Mutations in a minibinder designed against a MarR family transcriptional regulator

The target was a MarR family transcriptional regulator, with the sequence: MTITIKRIYSEALDSDGKRILVDRLWPRGIKKEVAKIDLWAKEITPSNELRKWYHEDMPARWEEFQVRYQAELAEHHDQLQQLKALAKQEHITLLTAAKNEHQNHATVLKSILES

The starting minibinder had the sequence: QSALDIFEDIVYAKKDSDGYDFYKAVIRGEKPIDFEDPDANENDKEFLAARAELLASGVDLEKYL

Co-folded model of the target and the binder:
Amino acid sequence: MTITIKRIYSEALDSDGKRILVDRLWPRGIKKEVAKIDLWAKEITPSNELRKWYHEDMPARWEEFQVRYQAELAEHHDQLQQLKALAKQEHITLLTAAKNEHQNHATVLKSILES
Amino acid sequence: QSALDIFEDIVYAKKDSDGYDFYKAVIRGEKPIDFEDPDANENDKEFLAARAELLASGVDLEKYL
Repeated sequence: MTITIKRIYSEALDSDGKRILVDRLWPRGIKKEVAKIDLWAKEITPSNELRKWYHEDMPARWEEFQVRYQAELAEHHDQLQQLKALAKQEHITLLTAAKNEHQNHATVLKSILES
Repeated sequence: QSALDIFEDIVYAKKDSDGYDFYKAVIRGEKPIDFEDPDANENDKEFLAARAELLASGVDLEKYL
């Protein structure tokens, strides 16, 4: 199982495998017809309510954000199983516009998919 | 869906991402609105429309930064 995370604005490479956008809203400046996005998994992104809460104090709320986002993901078992099955068969790359490369929702999702 | 709901949804979805500086500058009036912006997408168009409606209603948008 090979899962990587890249910024959506990074150059698309053949080595990315299946390219999966995991942001709820489409990124500014990227046209769908040239984005090389194989799947837009917007249904499994953090809820608006969770995002509002988290952004009040991101450094202090990072650990609890992970717990709450994992709880939200439990509501999407079938879609997570489909992504796990895909990752077992081929390389996948999770794409996000998140600025913090180490503390973002894509890292939580990657951890869940690898479990 | 109200203009406030649309505005908040977009702002909070973008706050921790690349490109948030665009929304922050627009909210603060530091960036002129470009209707022919080639980088704009449907979310940006909804954001600008919602922003215009909220400003016309007297809402202080900076409190959402």

All structures and binding outcomes described here were computed, not measured.

1. The first mutant carried Asn43→Leu in helix 3 of the binder, and its predicted affinity worsened. Leucine lay against target Leu25 as asparagine had, but nearby binder Asn41 lost its hydrogen bonds to the backbone of target Trp26 and Pro27, and binder Tyr12 left target His55. A polar residue at position 43 may help to position the preceding loop.

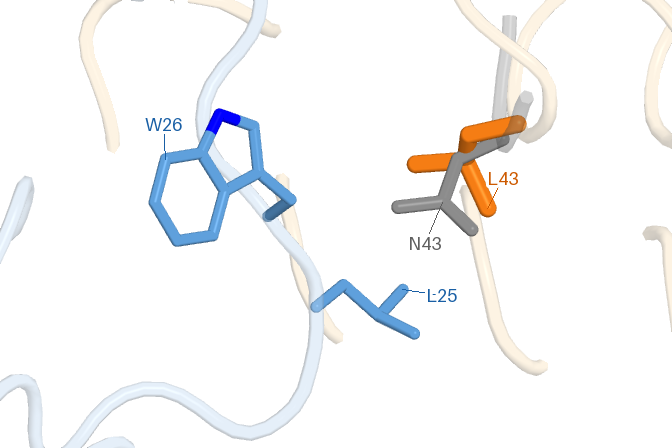
Asn43→Leu beside target Leu25 and Trp26, with the old side chain in gray, the new one in orange and target residues in blue. Throughout, dashed lines are the polar contacts of just the one model drawn; a bond that most other predictions lack is treated as absent in the text.

2. Following Lys14→Met + Phe22→Glu + Pro38→Gln + Asn43→Met, the binder was predicted to bind far more weakly. The original residues had reached target Leu25, Trp26, Arg28 and Lys31. The mutant could not be placed reliably on the target, and no single mutation could be blamed.

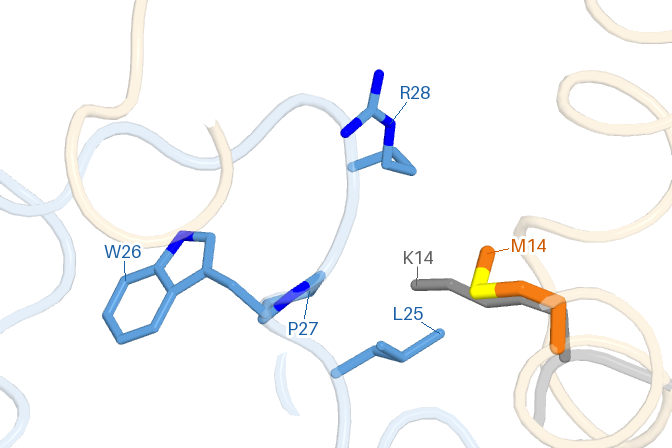
Lys14→Met beside target Leu25, Trp26, Pro27 and Arg28.

3. Against the running best, still the starting design, Asp9→Gln lost on predicted affinity. The aspartate in helix 1 had formed a salt bridge with target Arg24 and a hydrogen bond to target Asn48, whereas glutamine merely rested against Asn48. A new salt bridge between binder Asp16 and target Arg51 apparently did not compensate.

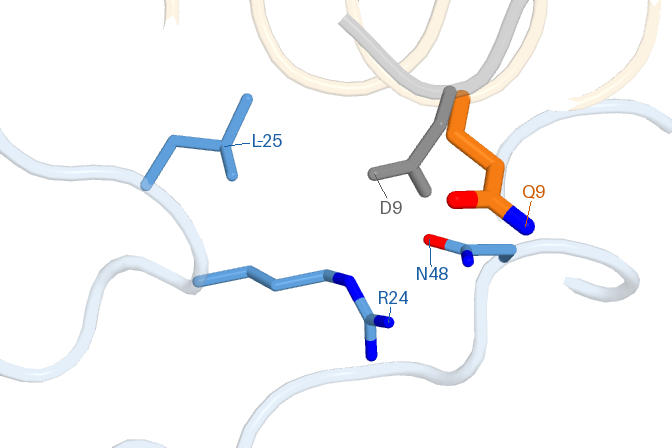
Asp9→Gln with target Arg24, Leu25 and Asn48.

4. Asp18→Met, in helix 2, favored binding in the prediction and was carried forward. Methionine gave up a salt bridge with target Arg7 but lay against target Arg7, Tyr9, Ala97 and Lys99, keeping the backbone hydrogen bond to Ala97. Broader packing may have outweighed the lost charge pair, although other contacts also shifted, with binder Asp16 gaining a salt bridge to target Arg51.

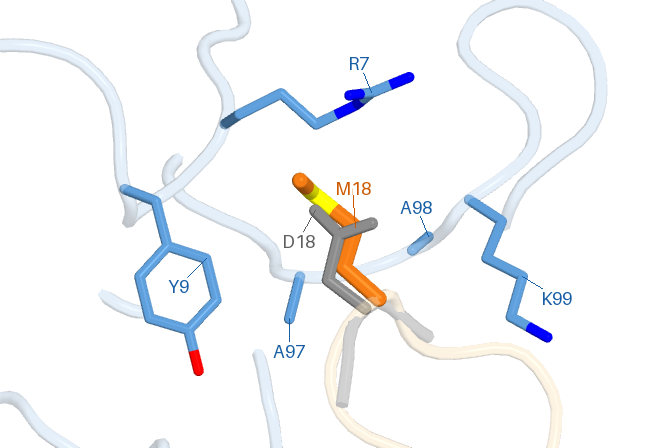
Asp18→Met among target Arg7, Tyr9, Ala97 and Lys99.

5. For Ile10→Tyr + Met18→Asp + Phe22→Tyr + Asp44→Asn, the prediction was much worse binding. No dependable bound structure emerged. The mutations reversed the previous gain while altering residues that had met target Leu25 and Arg28, including the acid paired with Arg28, so their effects could not be separated.

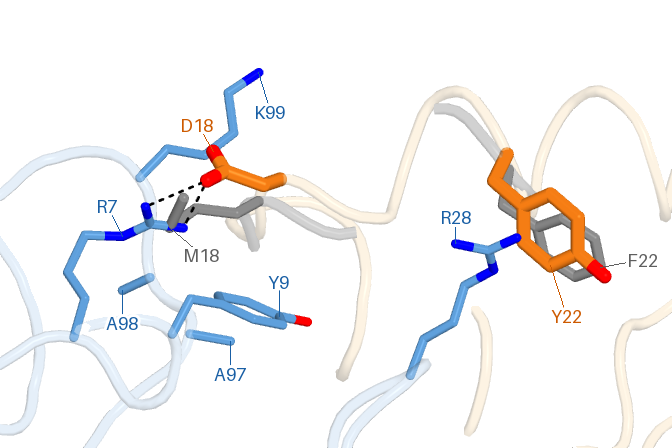
Met18→Asp + Phe22→Tyr with target Arg7, Tyr9, Arg28 and Lys99.

6. The next mutant carried Asp16→Gly + Met18→Gln + Gly19→Asp + Asp39→Asn, and its predicted affinity improved. Binder Gln18 hydrogen-bonded to target Arg7, and binder Asp19 bonded to target Tyr9 and the Arg28 backbone, where glycine had made no lasting contact. Binder Gly16 and Asn39 kept their backbone bonds to target Lys99 and Gly29, respectively. The salt bridge to target Arg51 disappeared, while one formed between binder Asp21 and target Lys99. All four mutations were carried forward, with the credit belonging to the set.

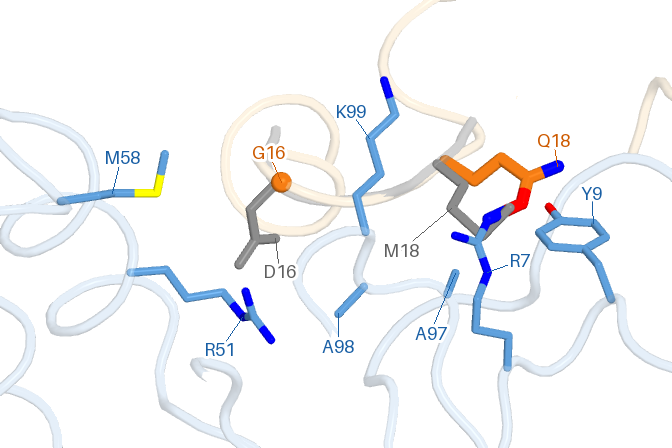
Met18→Gln + Asp16→Gly with target Arg7, Tyr9, Arg51 and Lys99.

7. Following Asn39→Arg, the binder was expected to bind far more weakly. This loop residue kept its backbone bond to target Gly29 but now placed a positive charge near target Arg28. Binder Gln18 and Asn41 also lost hydrogen bonds to the target. Repulsion was a plausible cause, since both aspartate and asparagine had been accommodated here.

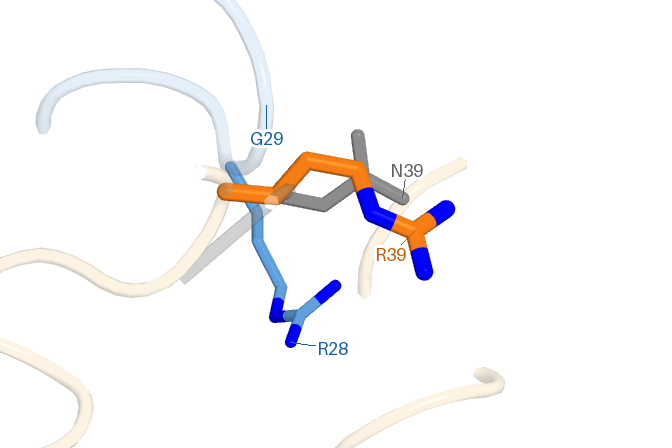
Asn39→Arg beside target Arg28 and Gly29.

8. Against the running best, Ala13→Glu tied on predicted affinity and was not kept. Alanine in helix 1 had touched target Leu25, and glutamate added salt bridges with target Arg24 and Arg51 and a hydrogen bond to the Arg24 backbone. The cost of stripping water from these charges may have offset the new interactions.

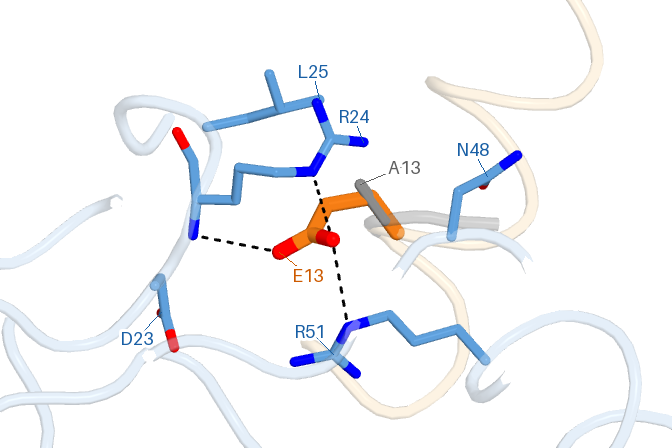
Ala13→Glu among target Arg24, Leu25, Asn48 and Arg51.

9. Gln18→Lys strongly disfavored binding in the prediction. Glutamine had hydrogen-bonded to target Arg7 and leaned on target Tyr9, but the lysine mutant had no trustworthy placement. A site flanked by target Arg7 and Lys99, which had accepted acidic, nonpolar and neutral polar residues, probably repelled another positive charge.

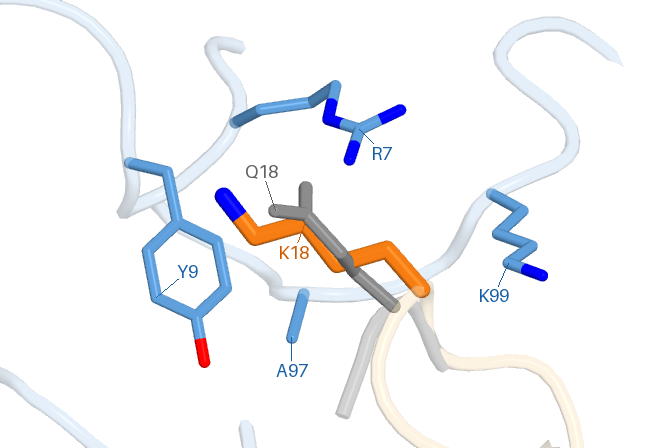
Gln18→Lys laid onto the earlier design's pose, near target Arg7, Tyr9, Ala97 and Lys99.

10. For Ile10→Tyr, much worse binding was expected. Both residues contacted target Leu25 from helix 1, but with tyrosine, binder Asn43 parted from that leucine and binder Asn41 lost its bonds to the backbone of target Trp26 and Pro27. The larger ring may have crowded these neighbors away.

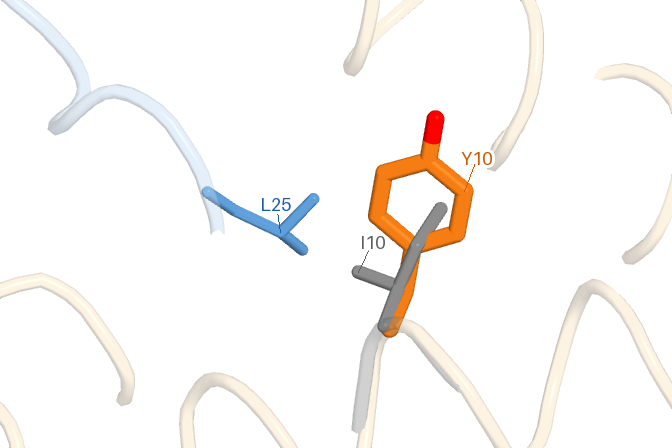
Ile10→Tyr beside target Leu25.

11. With Lys14→Ala, predicted affinity improved, and this mutant became the running best. Lysine in helix 1 had lain along target Leu25 and bonded to the target Trp26 backbone, whereas alanine only grazed Leu25. Binder Ala13 gained contact with target Arg24, but other interactions lapsed, including the salt bridge from binder Glu8 to target Lys52. The contacts did not explain the gain, though alanine's preference for helices may have contributed.

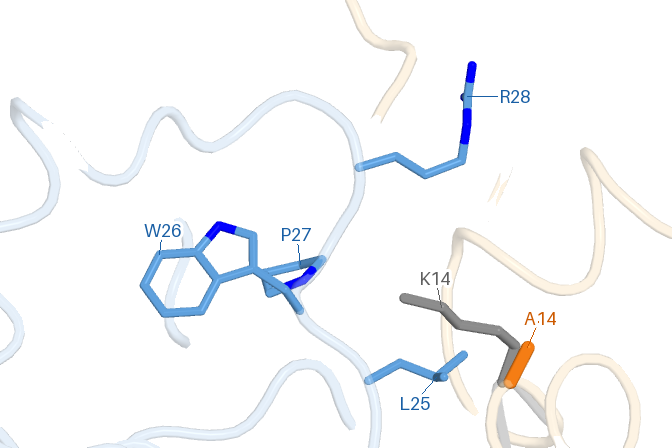
Lys14→Ala beside target Leu25, Trp26, Pro27 and Arg28.

12. Following Asp44→Thr, modelled binding was far weaker. The aspartate in helix 3 had sat against target Arg28 in a salt bridge, which threonine replaced with a neutral hydrogen bond. Binder Gln18 and Asp19 regained bonds to target Ala97 and Tyr9 without rescuing the mutant, suggesting that the charge at position 44 mattered greatly.

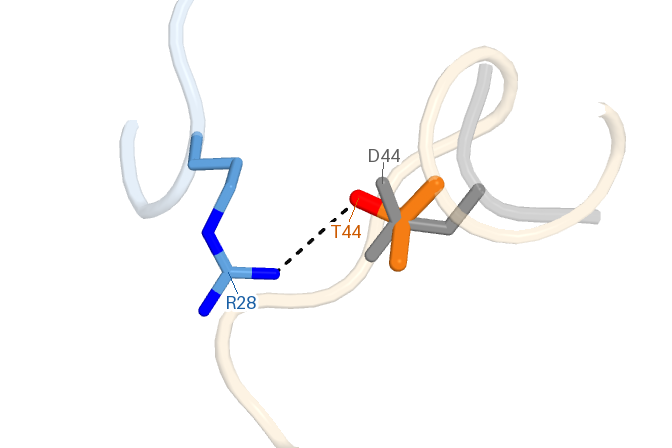
Asp44→Thr beside target Arg28.

13. The Gln18→Asp mutant matched the running best on computed affinity, and glutamine stayed. Aspartate exchanged a hydrogen bond to target Arg7 and contact with target Tyr9 for salt bridges with target Arg7 and Lys99. As at binder position 13, additional charge pairs brought no evident benefit.

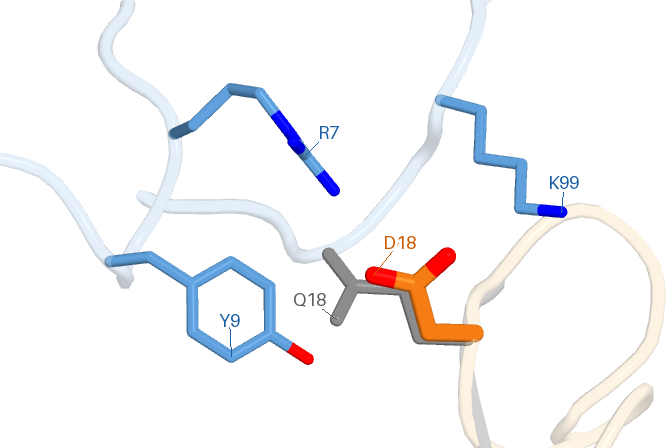
Gln18→Asp with target Arg7, Tyr9 and Lys99.

14. Together, Glu8→Gln + Ala14→Gly + Asp19→Asn + Ala40→Leu strongly disfavored predicted binding. Binder positions 8, 14 and 40 made little contact before or after, and binder Asn19 kept its hold on target Arg28 while adding a bond to the target Trp26 backbone. However, binder Asp37 lost its salt bridge with target Arg28, and binder Asn39 detached from target Gly29. A displaced loop, or a helix loosened by glycine, could have been responsible.

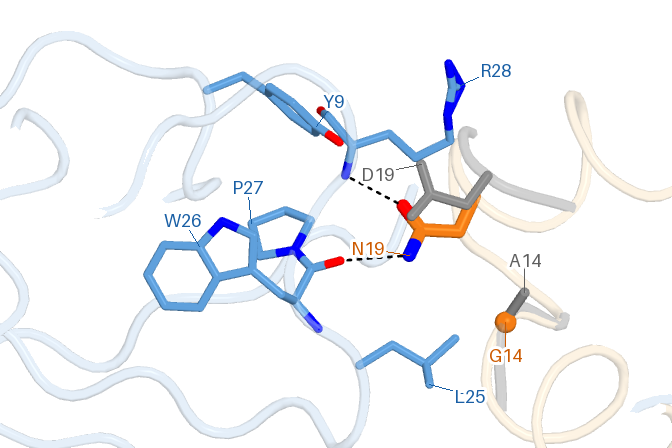
Asp19→Asn + Ala14→Gly with target Tyr9, Leu25, Trp26 and Arg28.

15. For Glu8→Asp + Tyr12→Phe + Ala14→Arg + Lys15→Leu, the prediction was much worse binding. Binder Asp8 paired with target Lys52, and binder Arg14 bonded to the target Trp26 backbone. Against this, position 12 lost touch with target Asn48, position 15 lost its backbone bond to target His55, and binder Ile10, Asp37 and Asn43 lost interactions with target Leu25, Arg28 and Trp26, respectively. The losses seemed to dominate, although no mutation was isolated.

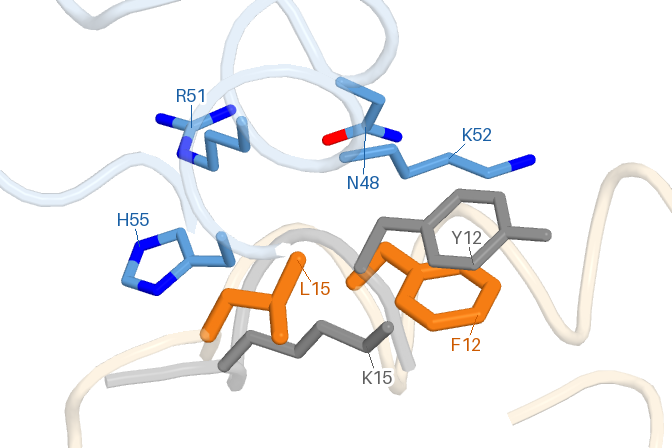
Lys15→Leu + Tyr12→Phe with target Asn48, Arg51, Lys52 and His55.

16. With Tyr12→Arg, predicted affinity worsened greatly. Tyrosine in helix 1 had rested against Asn48 and Lys52 on a target helix. Arginine retained only the contact with Lys52 and brought a like charge close to it, so repulsion probably compounded the loss of the aromatic ring.

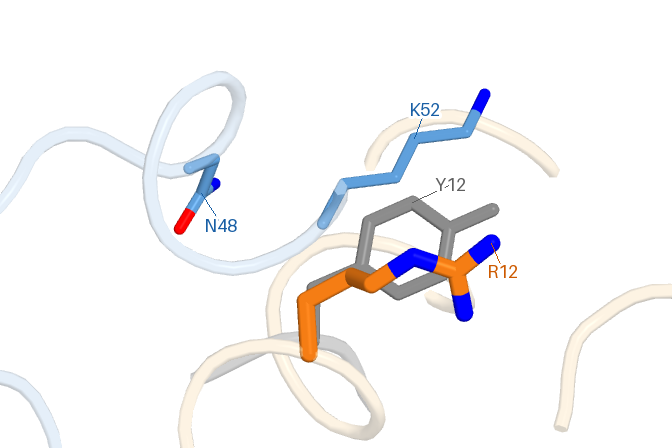
Tyr12→Arg beside target Asn48 and Lys52.

17. Following Asp9→Asn + Ala13→Tyr + Gln18→Asp + Asn39→Asp, the binder was predicted to bind more weakly. Binder Tyr13 spread over target Arg24, Leu25, Asn48 and Arg51, binder Asp18 again formed salt bridges, and position 39 kept its contacts. Yet binder Asn9 lacked the salt bridge to target Arg24, and binder Ile10 left target Leu25. The result echoed Asp9→Gln, although the bulky tyrosine may also have played a part.

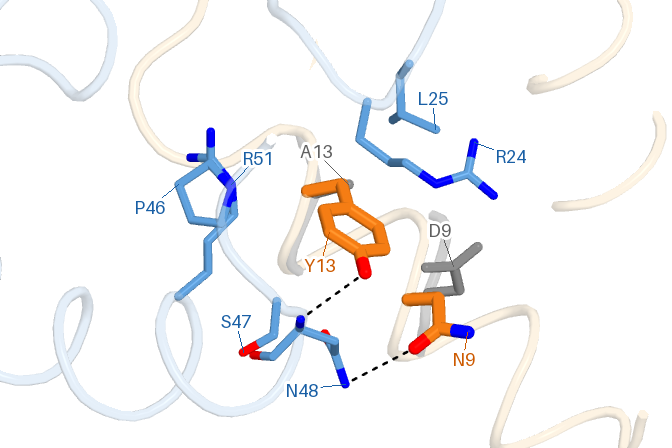
Ala13→Tyr + Asp9→Asn with target Arg24, Leu25, Asn48 and Arg51.

18. Against the running best, Phe22→Asn lost heavily on predicted affinity. Phenylalanine in helix 2 had lain against target Arg28, and with asparagine the complex could not be modelled with confidence. An aromatic face suits the flat, charged end of arginine, and a small neutral amide was presumably a poor substitute.

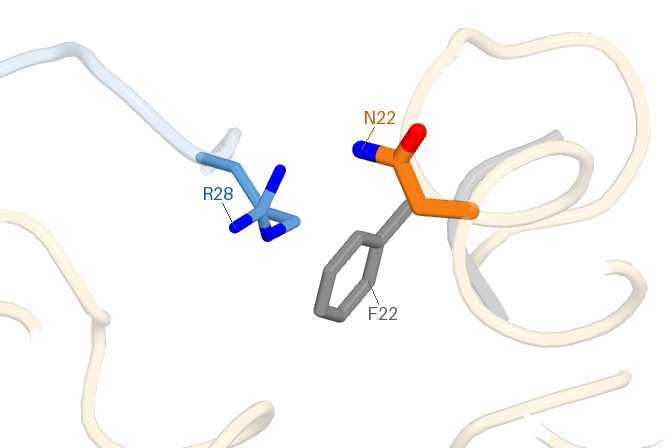
Phe22→Asn laid onto the earlier design's pose, beside target Arg28.

19. Asp9→Asn + Ala14→Val + Ser17→Met + Phe22→Asp disfavored binding in the prediction. Binder Asn9 again lacked the salt bridge to target Arg24, binder Val14 only brushed target Leu25, and binder Met17 extended its position's contact from target Ala97 to Asp23 and Ala98. Binder Asp22 formed a salt bridge with target Arg28, which might explain why the loss was milder than with Phe22→Asn, although the accompanying mutations left this uncertain.

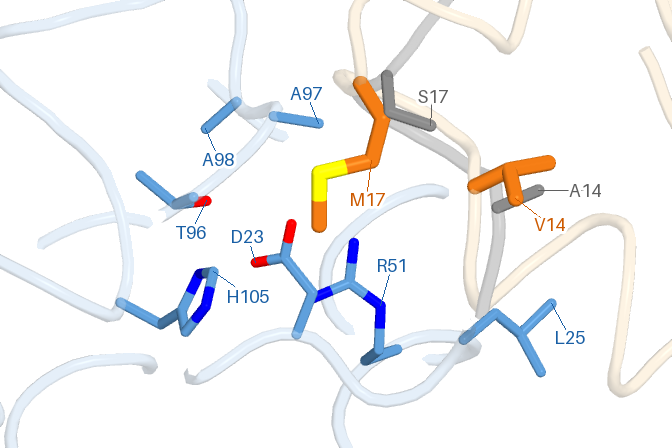
Ser17→Met + Ala14→Val with target Asp23, Leu25, Ala97 and Ala98.

The best design overall was mutant 11, which differed from the start by Lys14→Ala + Asp16→Gly + Asp18→Gln + Gly19→Asp + Asp39→Asn. It was predicted to bind far better than the starting design, and its interface was modelled with confidence. Its sequence was: QSALDIFEDIVYAAKGSQDYDFYKAVIRGEKPIDFEDPNANENDKEFLAARAELLASGVDLEKYL

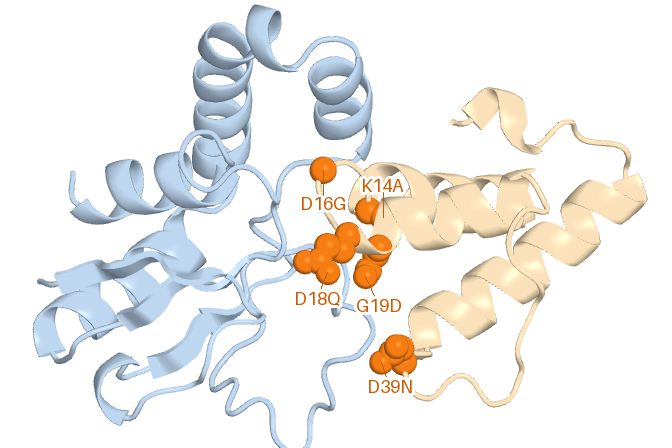
The final complex, with the target in pale blue, the binder in pale orange and the side chains that differ from the start as orange spheres.

Taken together, the predictions favored a binder that enclosed the target loop from Arg24 to Gly29. Target Arg28 was central, met by binder Asp19, Phe22, Asp37 and Asp44, and single mutations supported an acid at position 44 and a phenyl ring at position 22. Binder Asp9 supplied the preferred acid for target Arg24. Near target Leu25, isoleucine was favored over tyrosine at binder position 10, and alanine over lysine at position 14. Binder Asn39, Asn41 and Asn43 hydrogen-bonded to the backbone of the same target loop, and several poorer mutants lost such bonds.

Outside that loop, the predictions favored tyrosine at binder position 12, against target Asn48 and Lys52. Position 18, near target Arg7, was more permissive, with methionine outperforming aspartate in one background and glutamine matching aspartate in another. Extra salt bridges at positions 13 and 18 offered no predicted advantage. The changes the predictions argued against were removing the acids at positions 9 and 44, enlarging position 10, placing leucine at position 43 or a small neutral residue at position 22, and introducing positive charge at positions 12, 18 or 39, each of which faced a basic residue on the target.